Tuning an antibody Fv against a bacterial thioredoxin

The surface this antibody Fv covers on its target, a thioredoxin from Actinomycetaceae, has two characters. One part is mostly helical and rich in nonpolar side chains, while the loops beside it carry acidic residues and a tryptophan. Every structure and binding verdict here comes from a computed prediction, not a measurement.

Target sequence: MATLEITTENLQDTIEKNDIVFLDFWADWCPPCRAFGPVFEAASREHPEMVFGKVDTESQPALAAAFKITSIPTLVAFRGGKQVFAQPGALNAQGLGRVIAEVAQ

Starting design: VH: EVQLVESGGGLVQPGGSLKLSCAASGFTFSRYIVHWVRQASGKGLEWVGRIDRKFKGGATAYAASMRGRLTISRDDSKNTAFLQMNSLKSDDTAMYYCVINMKVPFDQWGQGTLVTVSS VL: DIVMTQSPLSLSVTPGEPASISCRSSQSLLLVLGFSVLEWYLQKPGQSPQPLIYLGSNRYSGVPDRFSGSGSGTDFTLKIIRVEAEDAGTYYCMQSLKQPATFGQGTRLEIK

Co-folded model of the target and the binder:
């Protein structure tokens, strides 16, 4: 299961139709974002029951503003259609795994 | 200071062609999607197309009313986007703006360049 | 395409009096966090549009607090508590929830 590109057109539907959704707010000019991207993608393959969405803050300024994104990367999680997690900063695989386990419990 | 400066407008006959430029300064141009928006005299604003960043493949999109007649391009080494317009009609007469999303939707606009299509 | 409809299309206001402009969308603009993807712009005479309000109710940097945006979903209002001479121009609402981005017809505000 690859990561999903999230836009203003598909965000609502994605969050409503899936139990657990992670969002990676990122940009290509952001070195920590480029480091986190592969970690996030690997997690998407390990958890095919969850959605791993990427929000390009350069093409989705309304989403960046709505989620009050002030630094990137930022990880956001939804469960049951509600936001349950938001944290700035890149995570390594171990750190992301802990967040995923916490959101899933 | 963020600046977008359009140029290349002018008078052109129906069926003719015109190439507009949008010169950017004060920010890292290659990071941004460039949109074109037009405003006919006494009328509202209409989005006409965009070009994505070259990193993302430089994909273009166009308004249905303009499809087949426009080509948007960019040269990041010159911090410039271009709008090539062909087969111009009288109802293409408008002020043309380049626009970017810097922090929020369409928050940076150029001053516009006027295109007049008249016999 | 989402159709944006403004009313009134023109109004004339005495300095110091309030002004109110409505914008209606043909589809809901609501996001999951309770924001609507609706922007307001002012185009002063001879100038390009400039941002006023984003996401329905947030003032853009440098916009005076006499401007406020309200509404959600499909019905939105821009209010100016006490109109000043520099507020003259044409006000546009815009949605960018769905491509293509679309604008209202504009509301021309004149100062008496």

Binder residues carry H: for the heavy chain or L: for the light chain, and target residues have no prefix. Numbering runs sequentially along each chain rather than by an antibody scheme.

At the start, the heavy chain faces the acidic loops and their surroundings. H:Arg31 rests on Trp29, H:Arg53 and H:Lys56 form salt bridges with Asp56, and H:Asn101 and H:Pro105 lie against Pro61. On the light chain, CDR-L1 covers Ile15, Ala66, Phe67 and Phe78, while CDR-L3 runs along Thr8 and Glu9. Each candidate adds one edit to the baseline, the best design so far, and is compared with it.

Should the L:S96Q candidate bind the target worse than the baseline?

Result: Yes, it is predicted to bind worse. L:Ser96, in CDR-L3, makes a backbone hydrogen bond to Thr8, and glutamine keeps it. The longer side chain gains nothing, but the contacts do not explain why it does harm. Serine stays.

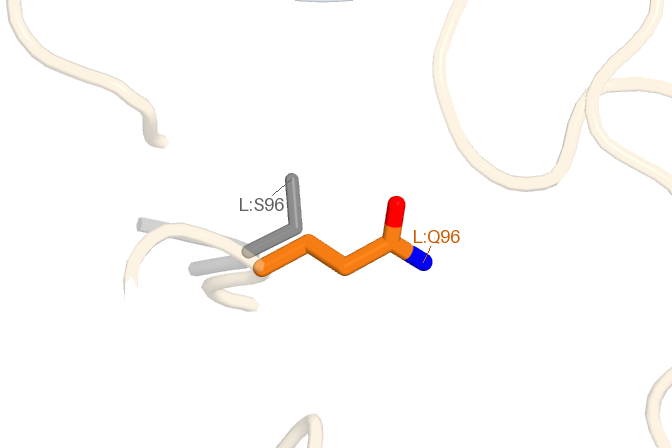
The L:S96Q site has no target residue near enough to draw; close-ups show the old side chain in gray, the new one in orange and any target residues in blue. Here and below, any dashes link polar atoms that lie close in one sampled model; the text goes by what most predictions agree on, which may be fewer bonds.

Would H:R31K hurt the binder's grip on the target?

Result: Yes, it is expected to weaken binding greatly. H:Arg31, in CDR-H1, lies against Trp29, whereas the lysine candidate cannot be placed reliably on the target. Both residues are positive, so charge alone seems insufficient. Arginine's flat guanidinium group may suit the tryptophan ring in a way that lysine's amine cannot. The edit is dropped.

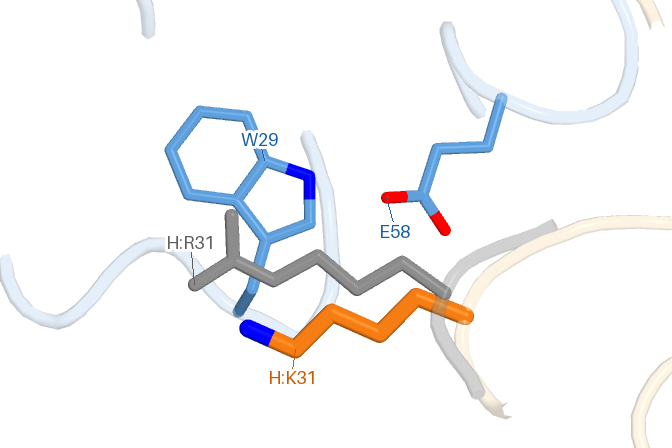
H:R31K is shown with target residues Trp29 and Glu58.

What is the binding outcome of H:N101Y?

Result: A large predicted reduction. The compact H:Asn101 of CDR-H3 sits against Pro61, and with tyrosine there the modelled complex is too uncertain to read. A bulky ring may simply not fit beside the proline. The baseline keeps asparagine.

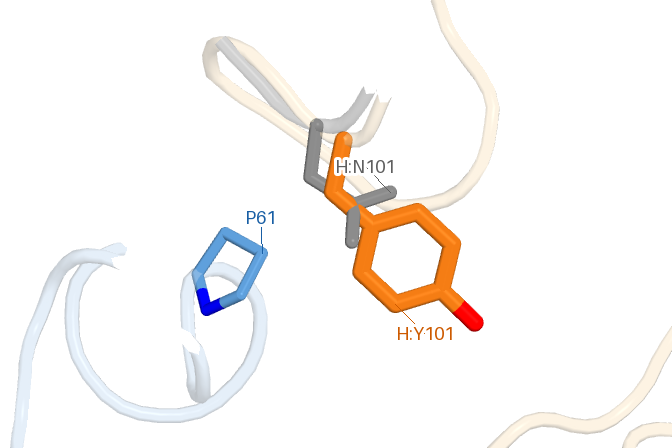
H:N101Y is shown with target residue Pro61.

How does L:L97A affect the strength of binding?

Result: Computed binding strength is essentially unaffected. L:Leu97, in CDR-L3, packs against Thr8 and also makes a backbone hydrogen bond to it. Alanine gives up the packing and retains the bond, which suggests that the leucine side chain contributes little. With no gain, the baseline stands.

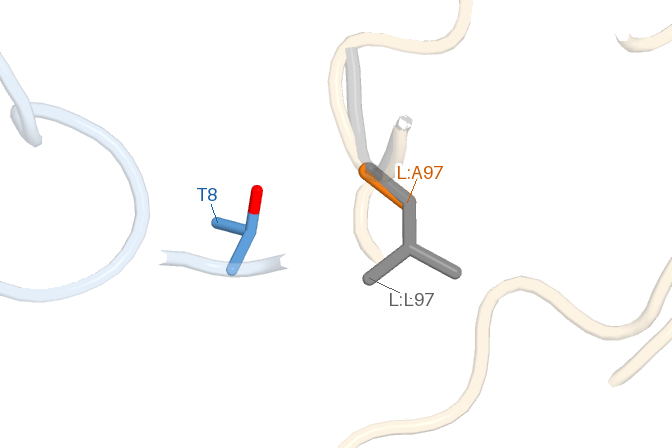
L:L97A is shown with target residue Thr8.

Should we expect L:L97F to bind less well than the baseline?

Result: No, it is predicted to bind better. Phenylalanine preserves the backbone bond and the packing at Thr8, and it also reaches Glu9. Elsewhere, H:Phe55 gains contact with Trp29, and H:Lys56 meets Asp28 and forms a salt bridge with it. Meanwhile L:Tyr54 leaves Ala65, and L:Gln99 loses its backbone hydrogen bond to Glu9. The broad ring plausibly covers this loop more fully, though the wider rearrangement may share in the gain. This candidate becomes the baseline.

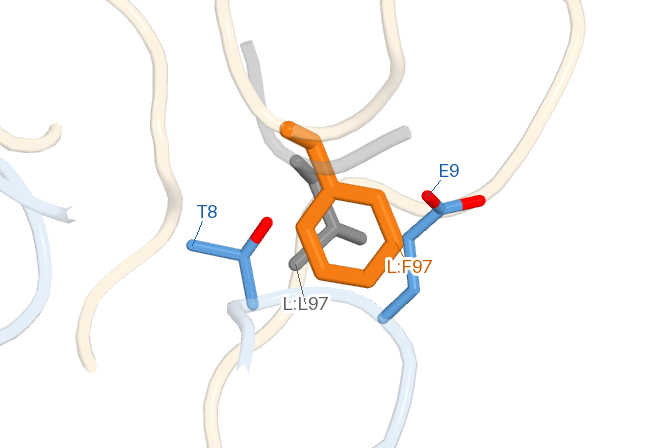
L:L97F is shown with target residues Thr8 and Glu9.

Would L:L30N loosen the binder's hold?

Result: No, it improves the modelled hold. L:Leu30, in CDR-L1, only grazes Gln12, and asparagine does the same, so the contacts offer no explanation. A polar residue might suit this peripheral spot or the shape of the loop, but that is conjecture. The edit joins L:L97F in the baseline.

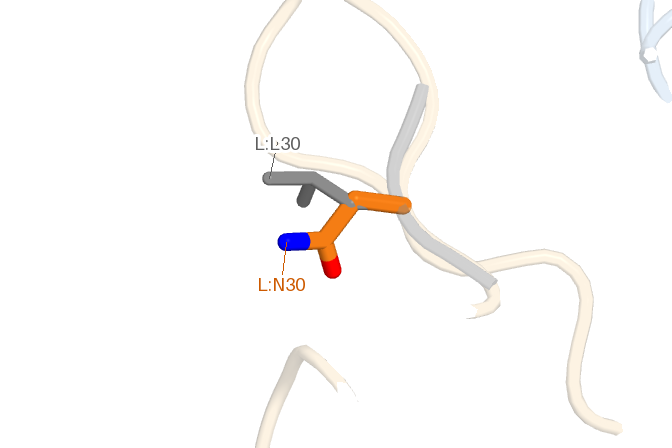
L:L30N is shown with no target residue close enough to draw.

What happens to binding with L:L55F?

Result: Predicted binding falls sharply. L:Leu55, in CDR-L2, lies across Ala62, Ala65 and Ala66 in the current baseline, while the phenylalanine candidate yields no dependable arrangement. Alanines let a partner come very close to a helix, probably leaving too little room for a larger, rigid ring. Leucine is retained.

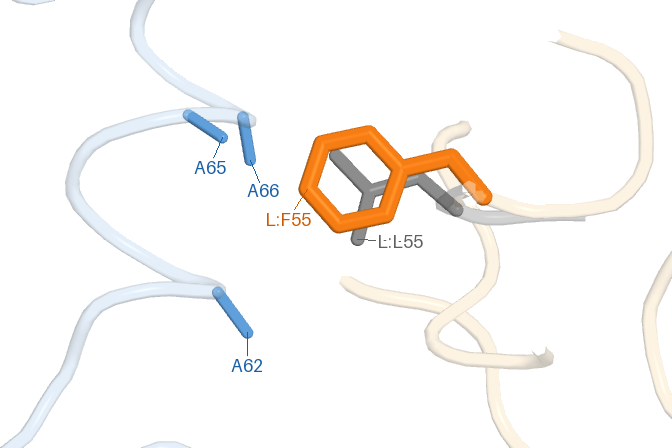
L:L55F is shown with target residues Ala62, Ala65 and Ala66.

What is the impact of H:N101I on binding strength?

Result: Computed binding strength decreases greatly. Isoleucine touches Pro61 just as asparagine does, but over on the light chain L:Leu33 loses Phe78. Since isoleucine is much smaller than tyrosine, bulk may be only part of the problem at this position, and polarity or shape could matter too. The edit is set aside.

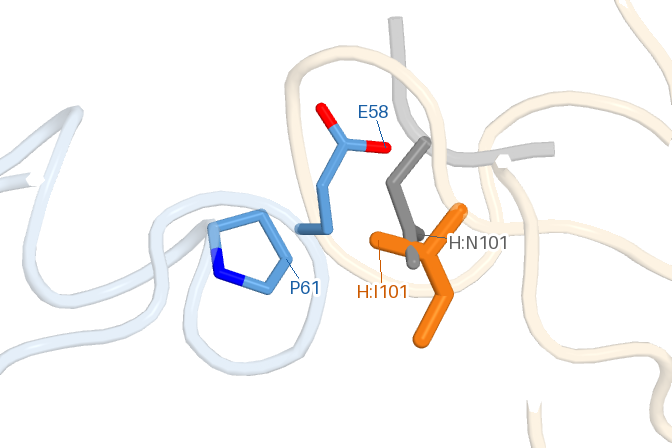
H:N101I is shown with target residues Glu58 and Pro61.

Is the H:R31E candidate likely to bind worse than the baseline?

Result: Yes, far worse in the prediction. Glutamate still lies against Trp29, while the contact between L:Leu33 and Phe78 disappears. A negative charge is plausibly unwelcome near the target's acidic loops, and glutamate, like lysine, lacks arginine's broad, flat end. Arginine stays.

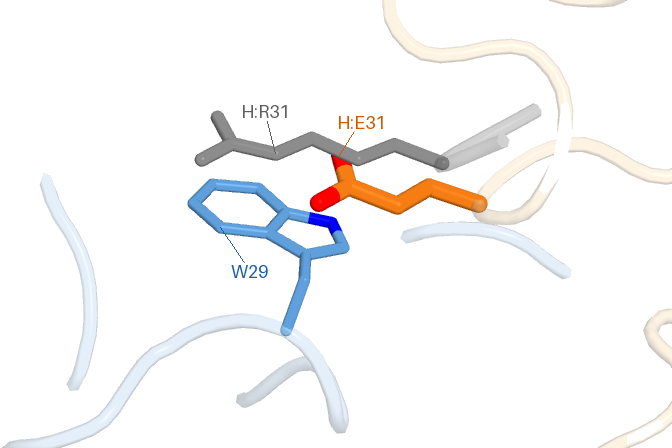
H:R31E is shown with target residue Trp29.

Would H:R31F cost the binder some of its grip?

Result: Yes, it weakens predicted binding. Phenylalanine takes over arginine's contact with Trp29, and nothing else shifts. The penalty is smaller than for lysine or glutamate, consistent with a flat face being useful here, but the ring may miss something that arginine's polar end supplies. The baseline is unchanged.

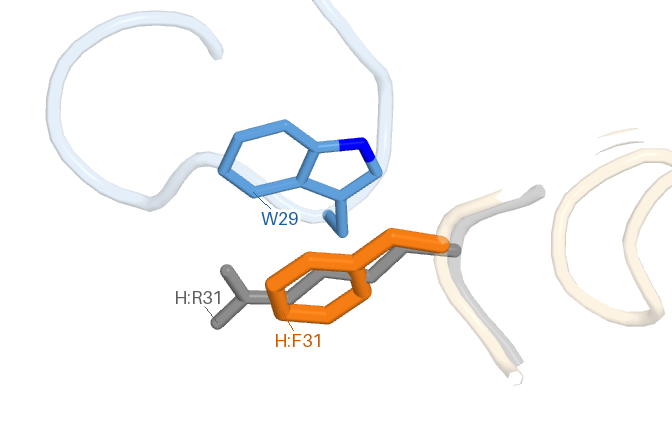
H:R31F is shown with target residue Trp29.

How does binding turn out with H:N101V?

Result: A steep drop is predicted. Valine maintains the contact with Pro61, but H:Arg53 comes away from Glu58 and H:Pro105 from Ala62. Valine is close to asparagine in size, so its nonpolar character or its branching next to the backbone, both shared with isoleucine, may unsettle CDR-H3. The edit is not kept.

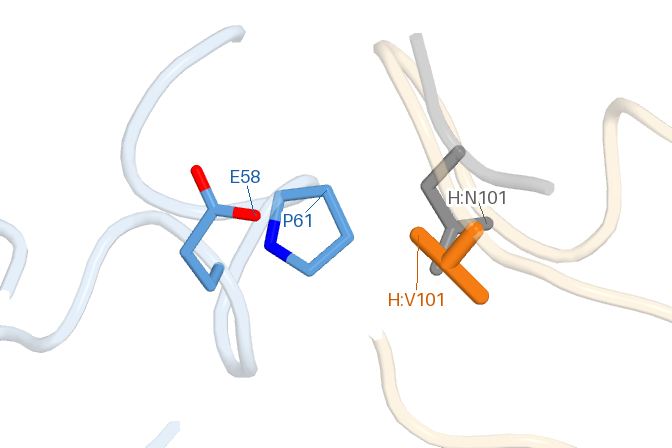
H:N101V is shown with target residues Glu58 and Pro61.

What does H:V104W do to binding strength?

Result: Modelled binding strength decreases by a wide margin. H:Val104, in CDR-H3, only brushes Pro61 and Ala65. Tryptophan makes fuller contact with Ala65, but L:Leu33 loses Phe78. The large ring may act as a wedge, gaining a local contact while disturbing the fit elsewhere. Valine remains.

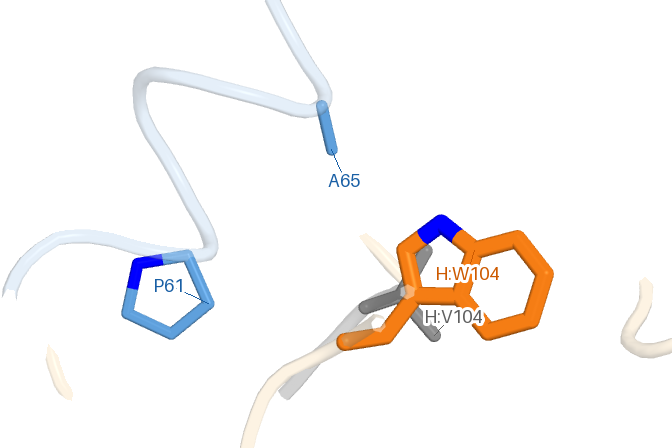
H:V104W is shown with target residues Pro61 and Ala65.

Should L:L33I leave the binder worse off than the baseline?

Result: Yes, it is expected to bind worse. L:Leu33, in CDR-L1, nestles against Phe67 and Phe78, and isoleucine keeps these partners while adding Ala66. The contacts therefore do not account for the loss, although leucine's shape may match the aromatic patch better. The baseline keeps leucine.

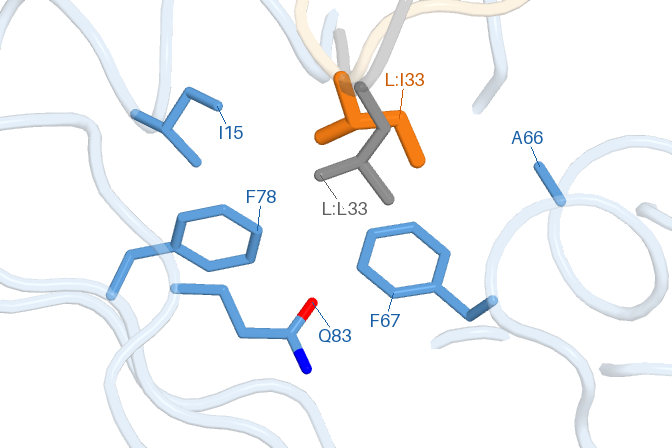
L:L33I is shown with target residues Ile15, Ala66, Phe67, Phe78 and Gln83.

Would H:R53S weaken the binder's grip?

Result: No, it is predicted to improve it. H:Arg53, in CDR-H2, forms a salt bridge with Asp56 and leans on Glu58. Serine trades these for hydrogen bonding to Glu58, including a backbone bond, and L:Val37 gains contact with Thr8. A small polar residue may let the loop settle closer, and the lost salt bridge may be affordable because H:Lys56 still pairs with Asp56. The edit enters the baseline alongside L:L97F and L:L30N.

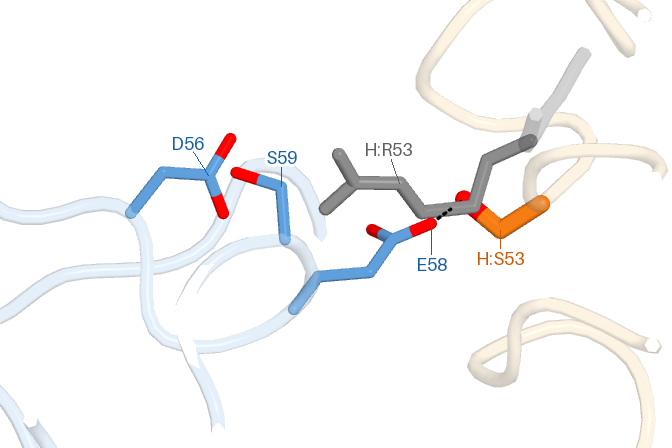
H:R53S is shown with target residues Asp56, Glu58 and Ser59.

What is the outcome for binding of H:R31Y?

Result: No meaningful shift is predicted. Tyrosine rests on Trp29 as arginine does, although H:Ser53 loses a hydrogen bond to Glu58 and L:Val37 leaves Thr8. A flat face with a polar tip may be what lets tyrosine stand in for arginine where phenylalanine, on an earlier baseline, falls short. Arginine is carried forward.

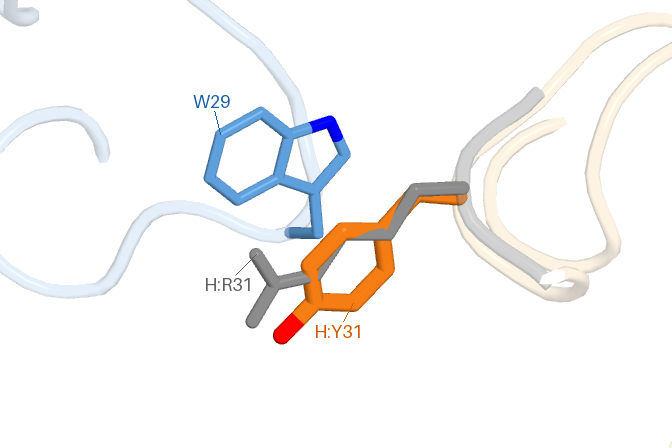
H:R31Y is shown with target residue Trp29.

How does binding strength respond to H:N101D?

Result: Computed binding strength stays about the same. Aspartate keeps the contact with Pro61, while H:Lys56 exchanges its salt bridge to Asp28 for simple packing. Aspartate is polar and shaped almost like asparagine, which probably explains why it is tolerated where tyrosine, isoleucine and valine are not. The baseline retains asparagine.

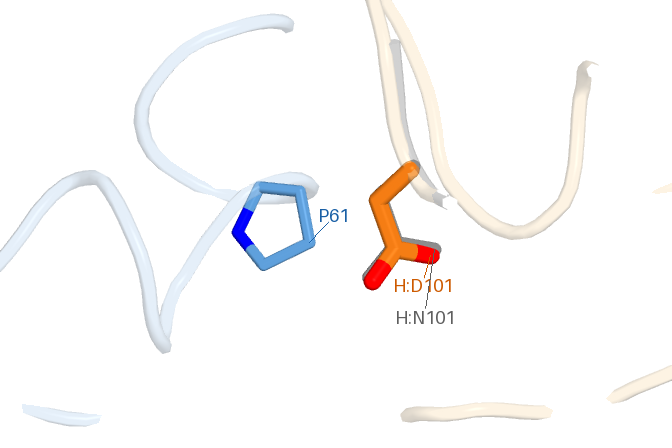
H:N101D is shown with target residue Pro61.

Should the L:V32I candidate bind more weakly than the baseline?

Result: No, it is predicted to bind about as well. L:Val32, in CDR-L1, now sits among Leu11, Gln12, Ile15 and Phe67. Isoleucine holds these and extends to Phe78, but its neighbor L:Leu33 loses that same residue. The contact seems merely to change hands, and valine stays.

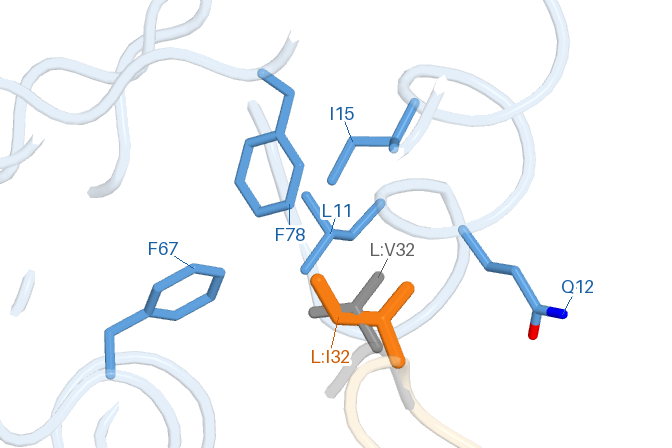
L:V32I is shown with target residues Leu11, Gln12, Ile15, Phe67 and Phe78.

The best design overall carries L:L97F, L:L30N and H:R53S. It is predicted to bind far better than the starting design, and its interface is modelled with confidence.

Final design: VH: EVQLVESGGGLVQPGGSLKLSCAASGFTFSRYIVHWVRQASGKGLEWVGRIDSKFKGGATAYAASMRGRLTISRDDSKNTAFLQMNSLKSDDTAMYYCVINMKVPFDQWGQGTLVTVSS VL: DIVMTQSPLSLSVTPGEPASISCRSSQSLNLVLGFSVLEWYLQKPGQSPQPLIYLGSNRYSGVPDRFSGSGSGTDFTLKIIRVEAEDAGTYYCMQSFKQPATFGQGTRLEIK

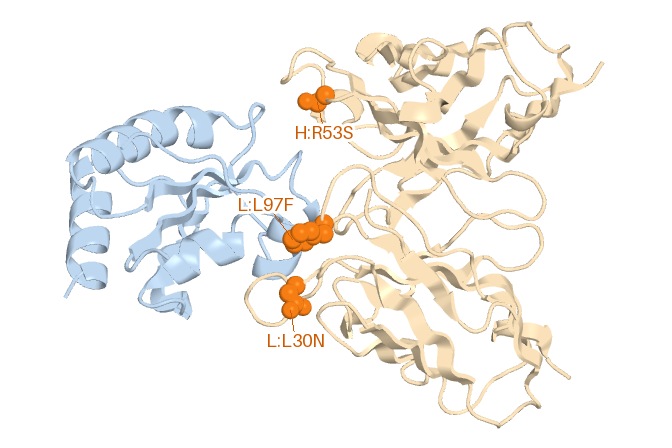
The whole final complex is shown with the target in pale blue, the binder in pale orange and the side chains that differ from the start as orange spheres.

Along the target's acidic loops, the predictions favor a flat side chain with a polar end at H:31, either arginine or tyrosine, against Trp29. They prefer a small hydrogen-bonding serine to arginine at H:53, facing Glu58. In the final model H:Lys56 supplies the salt bridges to Asp28 and Asp56 and H:Phe55 covers Asp28 and Trp29, though no edit tests either. Beside Pro61, H:101 does best as a short polar residue, asparagine or aspartate.

On the light chain, the predictions favor moderately sized aliphatic residues over the nonpolar patch: valine or isoleucine at L:32, leucine at L:33 against the phenylalanines, and leucine at L:55 against the alanines. They also favor an aromatic ring at L:97, over Thr8 and Glu9, and asparagine at L:30, for reasons the contacts leave open.

The same predictions argue against large rings at L:55, H:101 and H:104, all of which face the helix running from Pro61 to Ala66. They also disfavor valine or isoleucine at H:101, lysine, glutamate or phenylalanine at H:31, isoleucine at L:33 and glutamine at L:96. On this surface, matching the local shape and polarity appears to count for more than preserving a charge or adding a contact.